Student: The target is a response regulator receiver domain-containing protein from Terriglobus.

Target sequence: MKAYNVLVIDDNRARCQGLAELLTLQGFEAYAEFGGTEGIARARSLRPDAVLLDLHMPDMDGVEVMTMLRDDPSMQSVAIILLTAEGSPVSTHGSDAFLTFPFETTTLTSVLLGCIMRRKQTK

Starting binder: SSLRYWVRELRTLHNAFPLSVEDFIDMAEAYIEHGDEEDAENAREWLELIKYIASAMEEALDKIEEALRAL

A model of the two together, with the target as the first chain:
């Protein structure tokens, strides 16, 4: 059966690749993009089931990426999960959830699937 | 602390539930009433996810219990 597509957007290449590899092991089809601009372009072409989006990217922060994706009508079905090293991100409006490092693999998978399925249920 | 970590994990898992229990029951009742193939597939998907999240929550609860015993 075809797995859900997940795009990881994080300018920390090792972390981004590591998350994509972890998600692949969990049965997702995971893709990595290492910047906000590249991430937005890839999200639009791929139209993934979910985006894992790092909040703290130096060139274009994750809130900016999230806003641009949510303003795009073709991205309404895409779940957006924010990743942060801090427990209380200032702006989480527009995202479906957030995860604070560190977290368990099962927590990551649970959040992704829950958000994806919720988007499938609701318009 | 270990307690703080697992309490946060539990909260995150609770918030990950995609449907309320009532919404799941509504989906199950629709399947019973109609036998609709789409409703049955949706119910199976949600059940698997709910069981997955419930298992993760049980682990977190076990860790919390362990942390409390260390106090």
């Amino acid at each position: 059966m075809k797995a859900y597509n997940v795009l990881v957007i994080d300018d920390n290449r090792a972390r981004c690749q590591g998350l994509a590899e972890l998600l692949t092991l969990q049965g997702f089809e995971a893709y990595a993009e290492f910047g906000g601009t590249e991430g937005i372009a890839r999200a639009r072409s791929l139209r993934p089931d979910a985006v894992l989006l790092d909040l703290h990217m130096p060139d274009m922060d994750g809130v900016e990426v999230m806003t641009m994706l949510r303003d795009d009508p073709s991205m309404q079905s895409v779940a957006i999960i924010l990743l942060t090293a801090e427990g209380s991100p200032v702006s989480t409006h527009g995202s479906d959830a957030f995860l604070t490092f560190p977290f368990e693999t099962t927590t990551l998978t649970s959040v992704l699937l829950g958000c994806i399925m919720r988007r499938k249920q609701t318009k | 602390s270990s307690l703080r970590y697992w309490v946060r994990e539990l909260r995150t898992l609770h918030n990950a539930f995609p449907l309320s229990v009532e919404d799941f029951i509504d989906m199950a009742e629709a399947y019973i009433e109609h036998g609709d193939e789409e409703d049955a597939e949706n119910a199976r998907e949600w059940l698997e996810l709910i069981k997955y999240i419930a298992s993760a929550m049980e682990e977190a609860l076990d860790k919390i219990e362990e942390a409390l015993r260390a106090l």

All structures and binding outcomes here are predictions from modelled complexes, not measurements.

What does swapping the binder's leucine 19 to methionine do?

Tutor: It is predicted to be helpful, and the variant becomes the reference, the design that the next step builds on and is compared with. Either side chain, in the first helix, only grazes the target's Gln121. Binder Tyr52 trades packing against target Thr109 for a hydrogen bond, but the contacts at position 19 do not explain the gain.

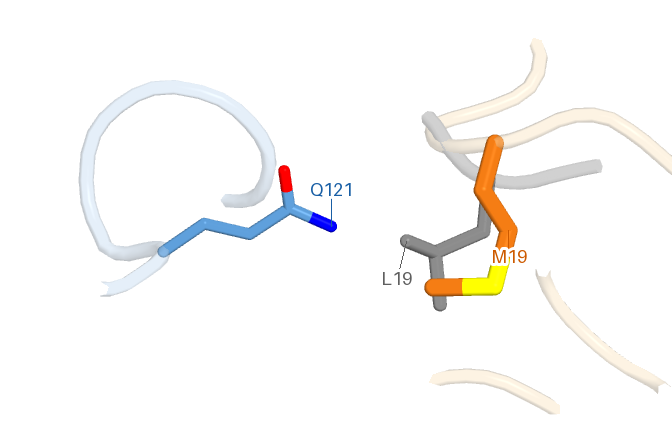
Leucine 19 to methionine near target Gln121, with the old side chain gray, the new one orange and target residues blue. Only one of the repeated predictions is pictured each time, with dashes for its possible hydrogen bonds; the text goes by what most predictions agree on, which may be fewer bonds.

Student: And glutamate 45 to aspartate, in the second helix?

Tutor: Predicted affinity is about the same, so the reference stays. The shorter side chain gives up a hydrogen bond to target Tyr4 and packing against Met117, and binder Tyr52 loses its bond to target Thr109. These contacts apparently contribute little.

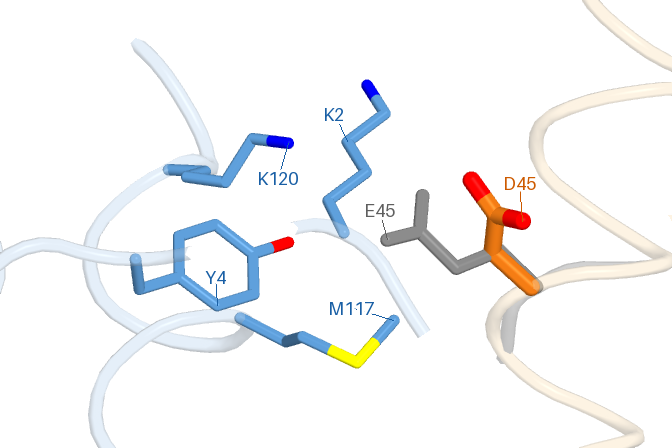
Glutamate 45 to aspartate, with target Lys2, Tyr4, Met117 and Lys120.

Student: What if that swap comes with glutamate 9 to tyrosine, leucine 13 to tyrosine and leucine 49 to valine?

Tutor: The predicted effect is strongly negative, and the set is dropped. In the reference, binder Glu9 hydrogen bonds to the target's Thr107 and Glu104 backbone, Leu13 rests on target Thr107, and Leu49 covers target Leu113 and Met117. Two tyrosines might crowd the Thr107 area, but the variant cannot be placed reliably, so its contacts are unknown.

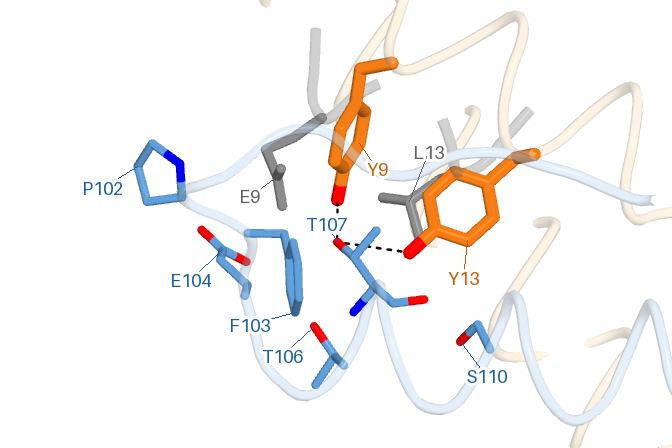
Glutamate 9 and leucine 13 to tyrosine, with target Pro102, Phe103, Glu104 and Thr107.

Student: How about tyrosine 5 to leucine, glutamate 9 to phenylalanine, proline 18 to lysine and tyrosine 52 to leucine?

Tutor: This step is far inferior by the score and is not kept. It removes the groups through which binder Tyr5, Glu9 and Tyr52 hydrogen bond to target Glu104, Thr107 and Thr109. That loss is a plausible cause, though there is no dependable model of the complex and no single swap can be blamed.

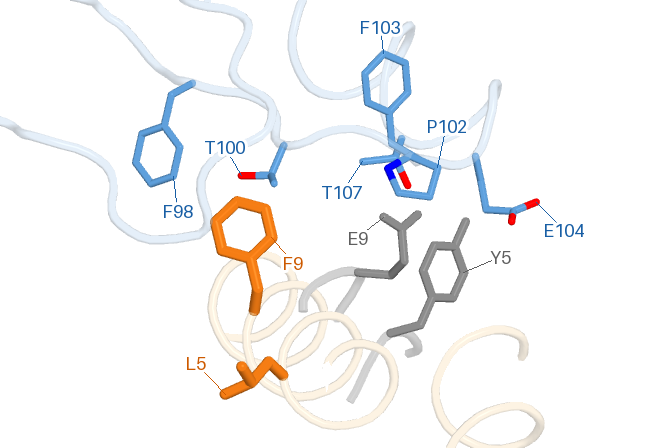
Glutamate 9 to phenylalanine and tyrosine 5 to leucine, overlaid on the reference pose near target Pro102, Glu104 and Thr107.

Student: What about isoleucine 53 to valine alone?

Tutor: Predicted affinity decreases, so isoleucine stays. Both side chains lean from the second helix onto target Ser110. Valine is a carbon smaller and may fill that space less well, with no polar group to compensate.

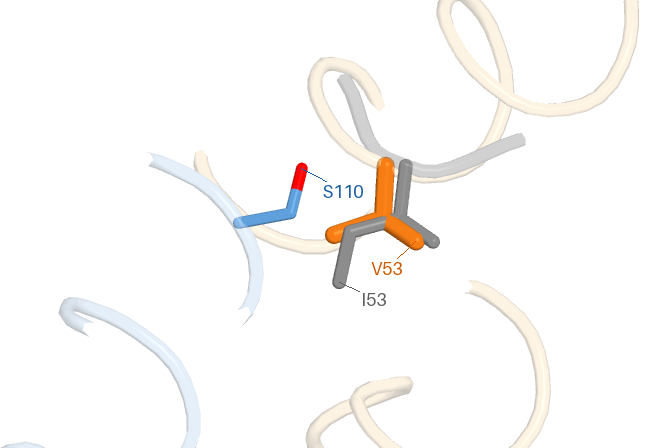
Isoleucine 53 to valine beside target Ser110.

Student: Next come tryptophan 6 to tyrosine, histidine 14 to tyrosine, alanine 16 to phenylalanine and proline 18 to glutamate. How do they fare?

Tutor: The modelled interface deteriorates sharply, and none is carried forward. In the reference, binder Trp6 lies against target Glu104, His14 has no lasting partner, and Pro18 skims the target helix around Gly114. The small binder Ala16 sits against target Ser110 and Val111, where a phenyl ring may not fit. That is only a guess, since four residues change and the variant's placement is uncertain.

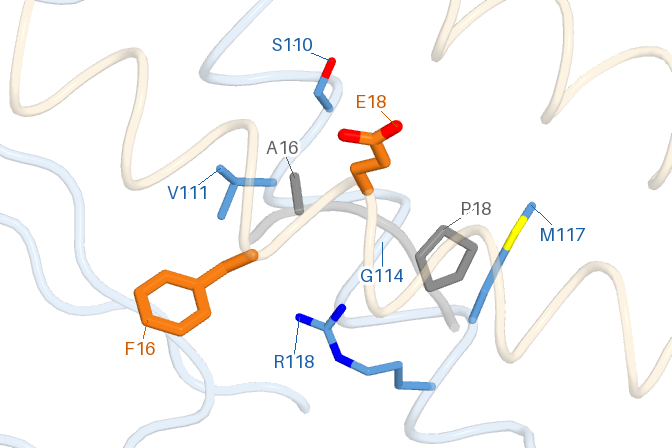
Alanine 16 to phenylalanine and proline 18 to glutamate, overlaid on the reference pose near target Ser110, Val111, Gly114, Met117 and Arg118.

Student: What comes of leucine 10 to phenylalanine, methionine 27 to tyrosine, asparagine 42 to tyrosine and isoleucine 53 to threonine?

Tutor: The modelled interface improves, and all four enter the reference. Before the swaps, binder positions 27 and 42, one on each helix, make no lasting contact. Now both tyrosines lie against target Gln121, and Tyr27 hydrogen bonds to its backbone. Binder Thr53 is about valine's size, but its hydroxyl bonds to target Ser110. Position 10 stays off the interface.

Elsewhere, target Arg118 gains packing from binder Met19 and a salt bridge from Asp23, and binder Glu45 bonds to target Gln121, while binder Ala16 loses its packing. This step alone cannot divide the credit among the swaps.

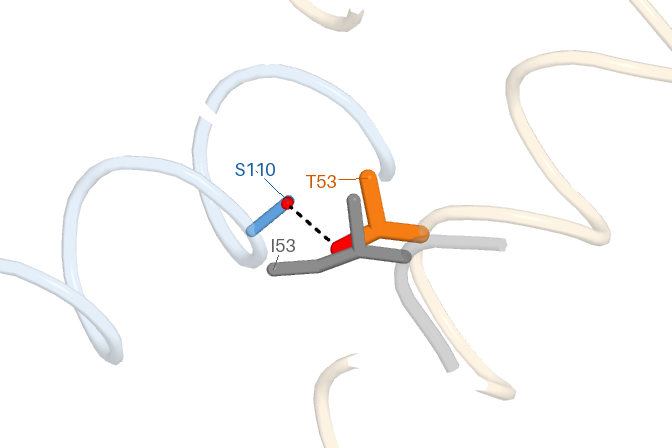
Isoleucine 53 to threonine beside target Ser110.

Student: What happens with tyrosine 5 to histidine?

Tutor: It is predicted to be harmless, with no gain, so tyrosine stays. Binder Tyr5 lies across the target loop of Pro102, Phe103 and Glu104, bonding to both the backbone and the side chain of Glu104. Histidine keeps the Pro102 contact and the side-chain bond, so a smaller ring that still donates a hydrogen bond seems to suffice.

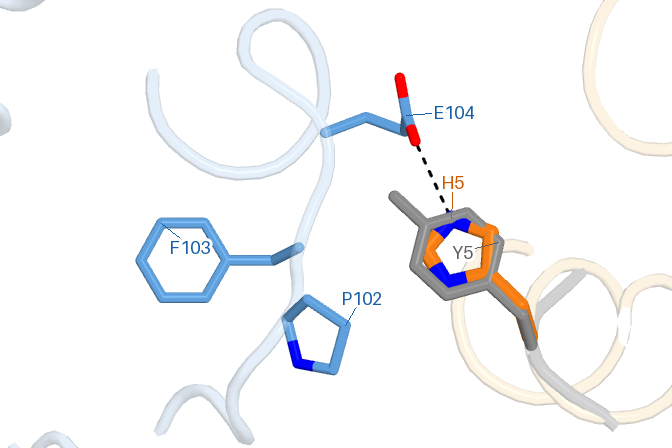
Tyrosine 5 to histidine, with target Pro102, Phe103 and Glu104.

Student: And tryptophan 6 to leucine, aspartate 23 to glutamate, glutamate 45 to lysine and alanine 56 to leucine together?

Tutor: The predicted effect is neutral, and the reference is unchanged. Binder position 6 lets go of target Glu104, and position 45 loses its bond to target Gln121. Meanwhile the larger Leu56 reaches target Thr106, and Glu23 maintains the salt bridge to target Arg118. Gains and losses may cancel, or each may be small.

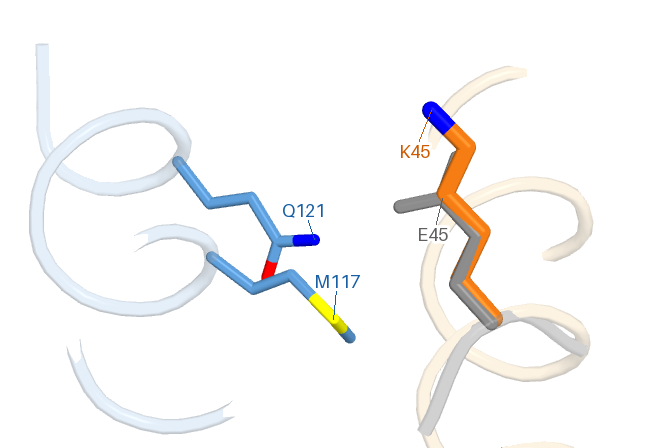
Glutamate 45 to lysine, with target Met117 and Gln121.

Student: What does tryptophan 46 to glycine do?

Tutor: That swap is predicted to be harmful and is discarded. From the second helix, the broad indole ring covers target Gly114, Met117, Arg118 and Gln121, and hydrogen bonds to Gln121. Glycine leaves only a faint contact with Met117. The lost cover is the likely cause, and glycine's flexibility may also weaken the helix.

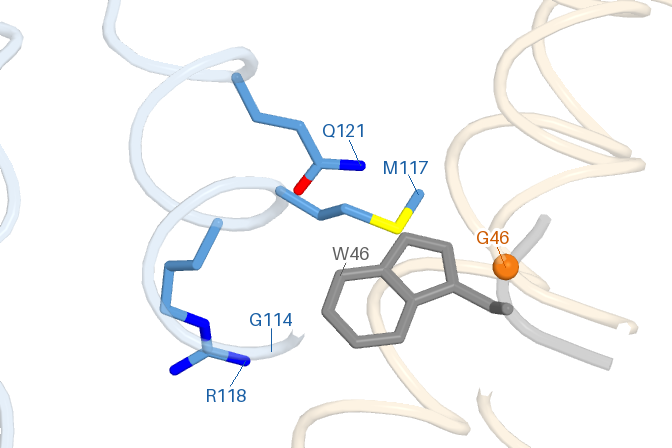
Tryptophan 46 to glycine, with target Gly114, Met117, Arg118 and Gln121.

Student: Suppose tyrosine 27 goes back to methionine?

Tutor: Predicted affinity decreases greatly, so tyrosine is retained. Methionine neither rests on target Gln121 nor bonds to its backbone. Binder Met19 and Asp23 also lose their hold on target Arg118, and binder Glu45 its bond to Gln121. This isolates one of the four swaps adopted together, and suggests that Tyr27 steadies this whole end of the interface.

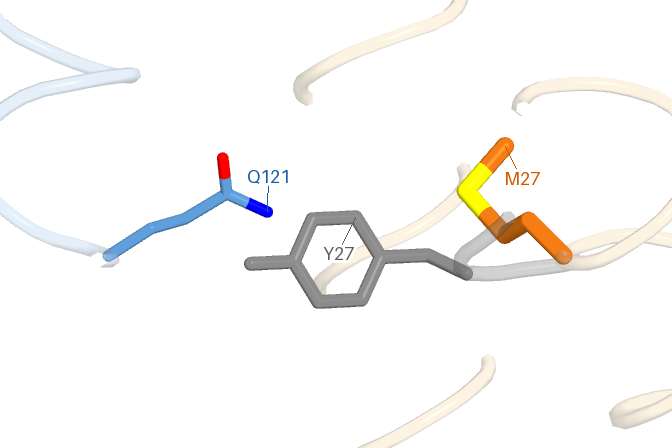
Tyrosine 27 to methionine beside target Gln121.

Student: How does glutamate 45 to glutamine compare?

Tutor: It is level with the reference by the score, and glutamate stays. The neutral amide hydrogen bonds to target Gln121 just as the acid does, so a negative charge appears unnecessary here.

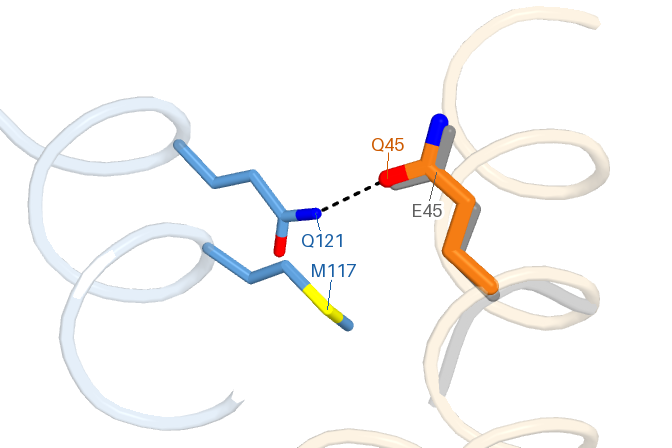
Glutamate 45 to glutamine, with target Met117 and Gln121.

Student: What about aspartate 23 to glutamate on its own?

Tutor: Predicted affinity increases, making this the new reference. Yet the salt bridge from this first-helix position to target Arg118 fades to a glancing contact. At the same time, binder Met19 settles against target Gly114, and binder Thr53 against target Ser110. The longer acid may let the helices seat more closely, although its own contacts do not explain the gain. Its three companions in the earlier step may have masked the benefit.

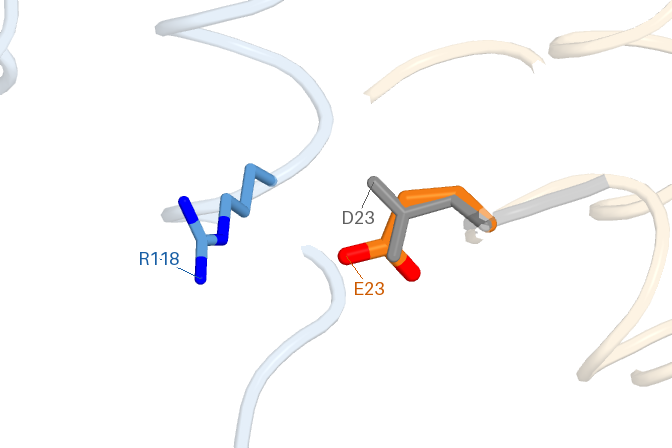
Aspartate 23 to glutamate beside target Arg118.

Student: And histidine 34 to glutamate?

Tutor: The modelled interface is neither better nor worse, and histidine remains. Neither side chain at this first-helix position keeps in contact with the target, which fits the lack of an effect.

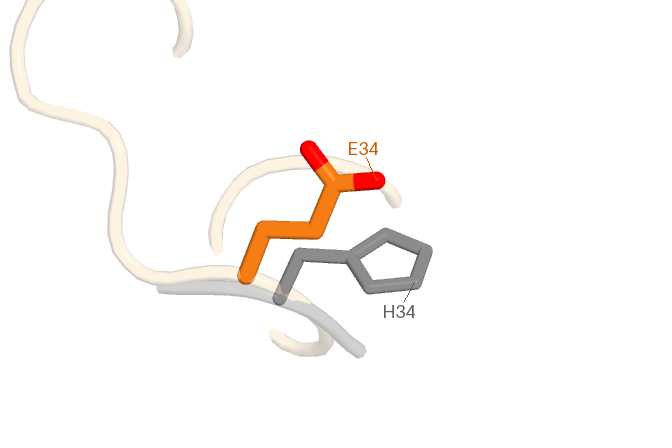
Histidine 34 to glutamate, with no target residue near enough to draw.

Student: What follows from tyrosine 5 to glutamate, glutamate 9 to aspartate, leucine 13 to isoleucine and tyrosine 27 to valine?

Tutor: Together they are predicted to be very harmful, and the reference stands. The binder gives up the rings that meet target Glu104 and Gln121 at opposite ends of the interface, and the shorter Asp9 may not reach target Thr107. Losing Tyr27 is already costly alone, but without a trustworthy arrangement for this complex, the share of each swap is unknown.

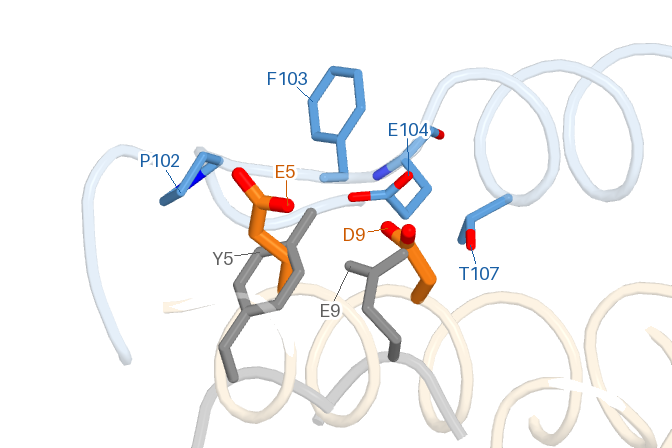
Glutamate 9 to aspartate and tyrosine 5 to glutamate, overlaid on the reference pose near target Pro102, Phe103, Glu104 and Thr107.

Student: How about arginine 8 to glutamate, glutamate 9 to glutamine, alanine 16 to leucine and glutamate 23 back to aspartate?

Tutor: The variant is inferior by the score and is set aside. Binder Arg8 lies on target Thr100 and bonds to the Pro102 backbone, whereas glutamate does neither. Binder Gln9 preserves the bonds to the target's Thr107 and Glu104 backbone and adds one to the Pro102 backbone, and Leu16 reaches target Ser110.

Binder Asp23 regains its salt bridge, but the extra packing by Met19 and Thr53 disappears, and binder Glu59 comes near the like charge of target Glu104. Undoing the swap at 23 and losing Arg8 are plausible causes, though this step does not separate them.

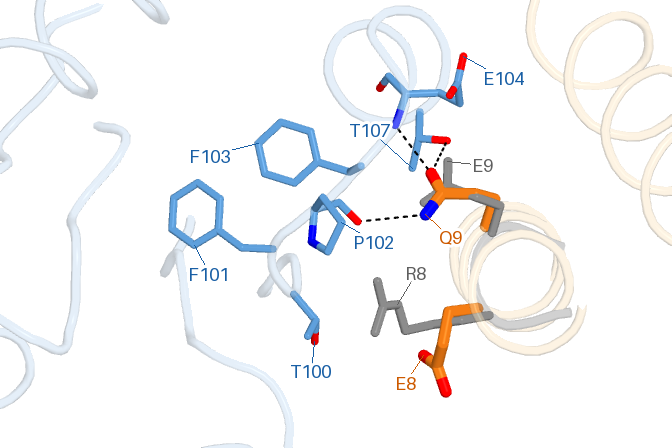
Glutamate 9 to glutamine and arginine 8 to glutamate, with target Thr100, Pro102, Glu104 and Thr107.

Student: What does tyrosine 5 to glutamate do by itself?

Tutor: The predicted effect is negative, so tyrosine is kept. Glutamate still touches target Pro102 but loses Phe103 and every contact with Glu104. Unlike tyrosine or histidine, a carboxylate cannot donate a hydrogen bond to that acidic residue and may be repelled by it.

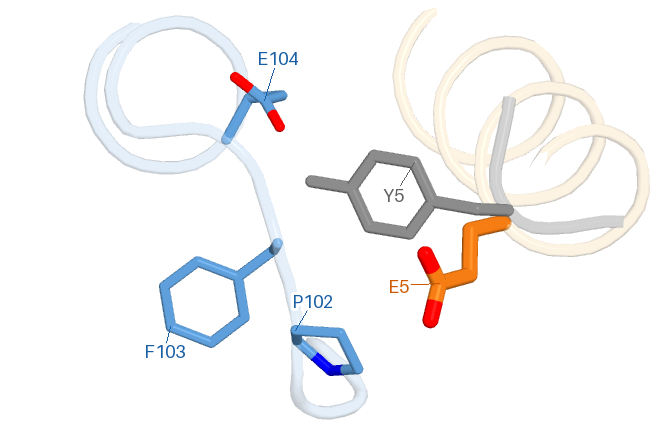
Tyrosine 5 to glutamate, with target Pro102, Phe103 and Glu104.

Student: And glutamate 45 to aspartate on the present reference?

Tutor: Again predicted affinity holds steady, and the swap is not adopted. The shorter acid loses the hydrogen bond to target Gln121, and binder Tyr27 packs less against that residue while keeping its backbone bond. The bond from position 45 seems dispensable.

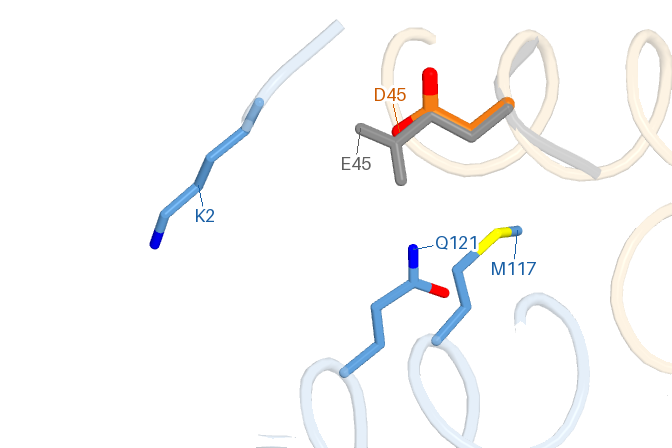
Glutamate 45 to aspartate, with target Lys2, Met117 and Gln121.

Student: What about methionine 19 to glutamate?

Tutor: It is predicted to be harmless but no better, so methionine stays. Packing against target Gly114 and Arg118 gives way to a salt bridge with Arg118. Arginine offers both a hydrocarbon stem and a charged tip, and the two ways of engaging it appear about equal here.

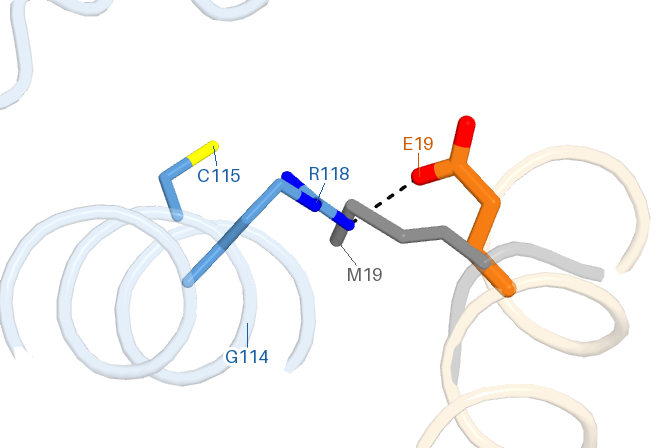
Methionine 19 to glutamate, with target Gly114, Cys115 and Arg118.

Student: Which design comes out best overall?

Tutor: The one carrying leucine 10 to phenylalanine, leucine 19 to methionine, aspartate 23 to glutamate, methionine 27 to tyrosine, asparagine 42 to tyrosine and isoleucine 53 to threonine. It is far superior to the start by the score, and its interface is modelled with confidence.

Final binder: SSLRYWVREFRTLHNAFPMSVEEFIDYAEAYIEHGDEEDAEYAREWLELIKYTASAMEEALDKIEEALRAL

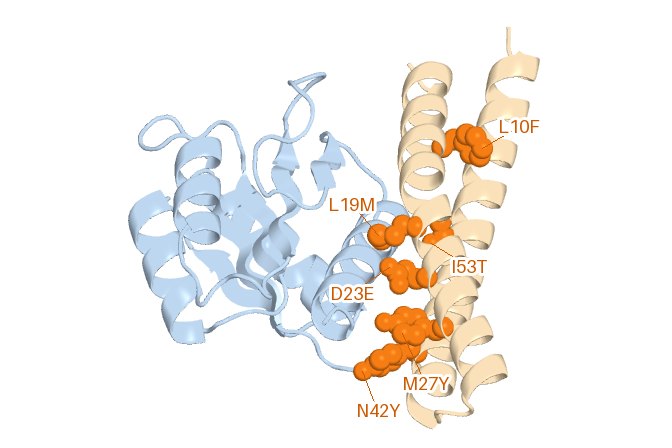
The whole final complex, with the target pale blue, the binder pale orange and the side chains that differ from the start as orange spheres.

Student: So what does this target want from a binder?

Tutor: The predictions favor two helices that hold both the target loop around Glu104 and the far end of the following helix, around Gln121. At the loop, they favor a ring that donates a hydrogen bond at binder position 5, either tyrosine or histidine. Binder Arg8 and Glu9 bond to the loop's backbone, and Thr12 and Leu13 rest on target Thr107, though none of these is tested alone.

Around target Gln121, they favor large aromatics that can also hydrogen bond, above all binder Tyr27 and then Trp46, with Tyr42 alongside. Near target Arg118, glutamate is preferred to aspartate at binder position 23, and methionine or glutamate suits 19. Between the two ends, binder Leu49 and Tyr52 cover the target helix, and Thr53 offers a hydroxyl to target Ser110. Binder positions 34 and 45 tolerate the single swaps tried.

The predictions argue against removing the rings at 27 or 46, an acid at 5, and valine at 53. They also disfavor replacing several first-helix contacts at once, since every such combination here comes out worse.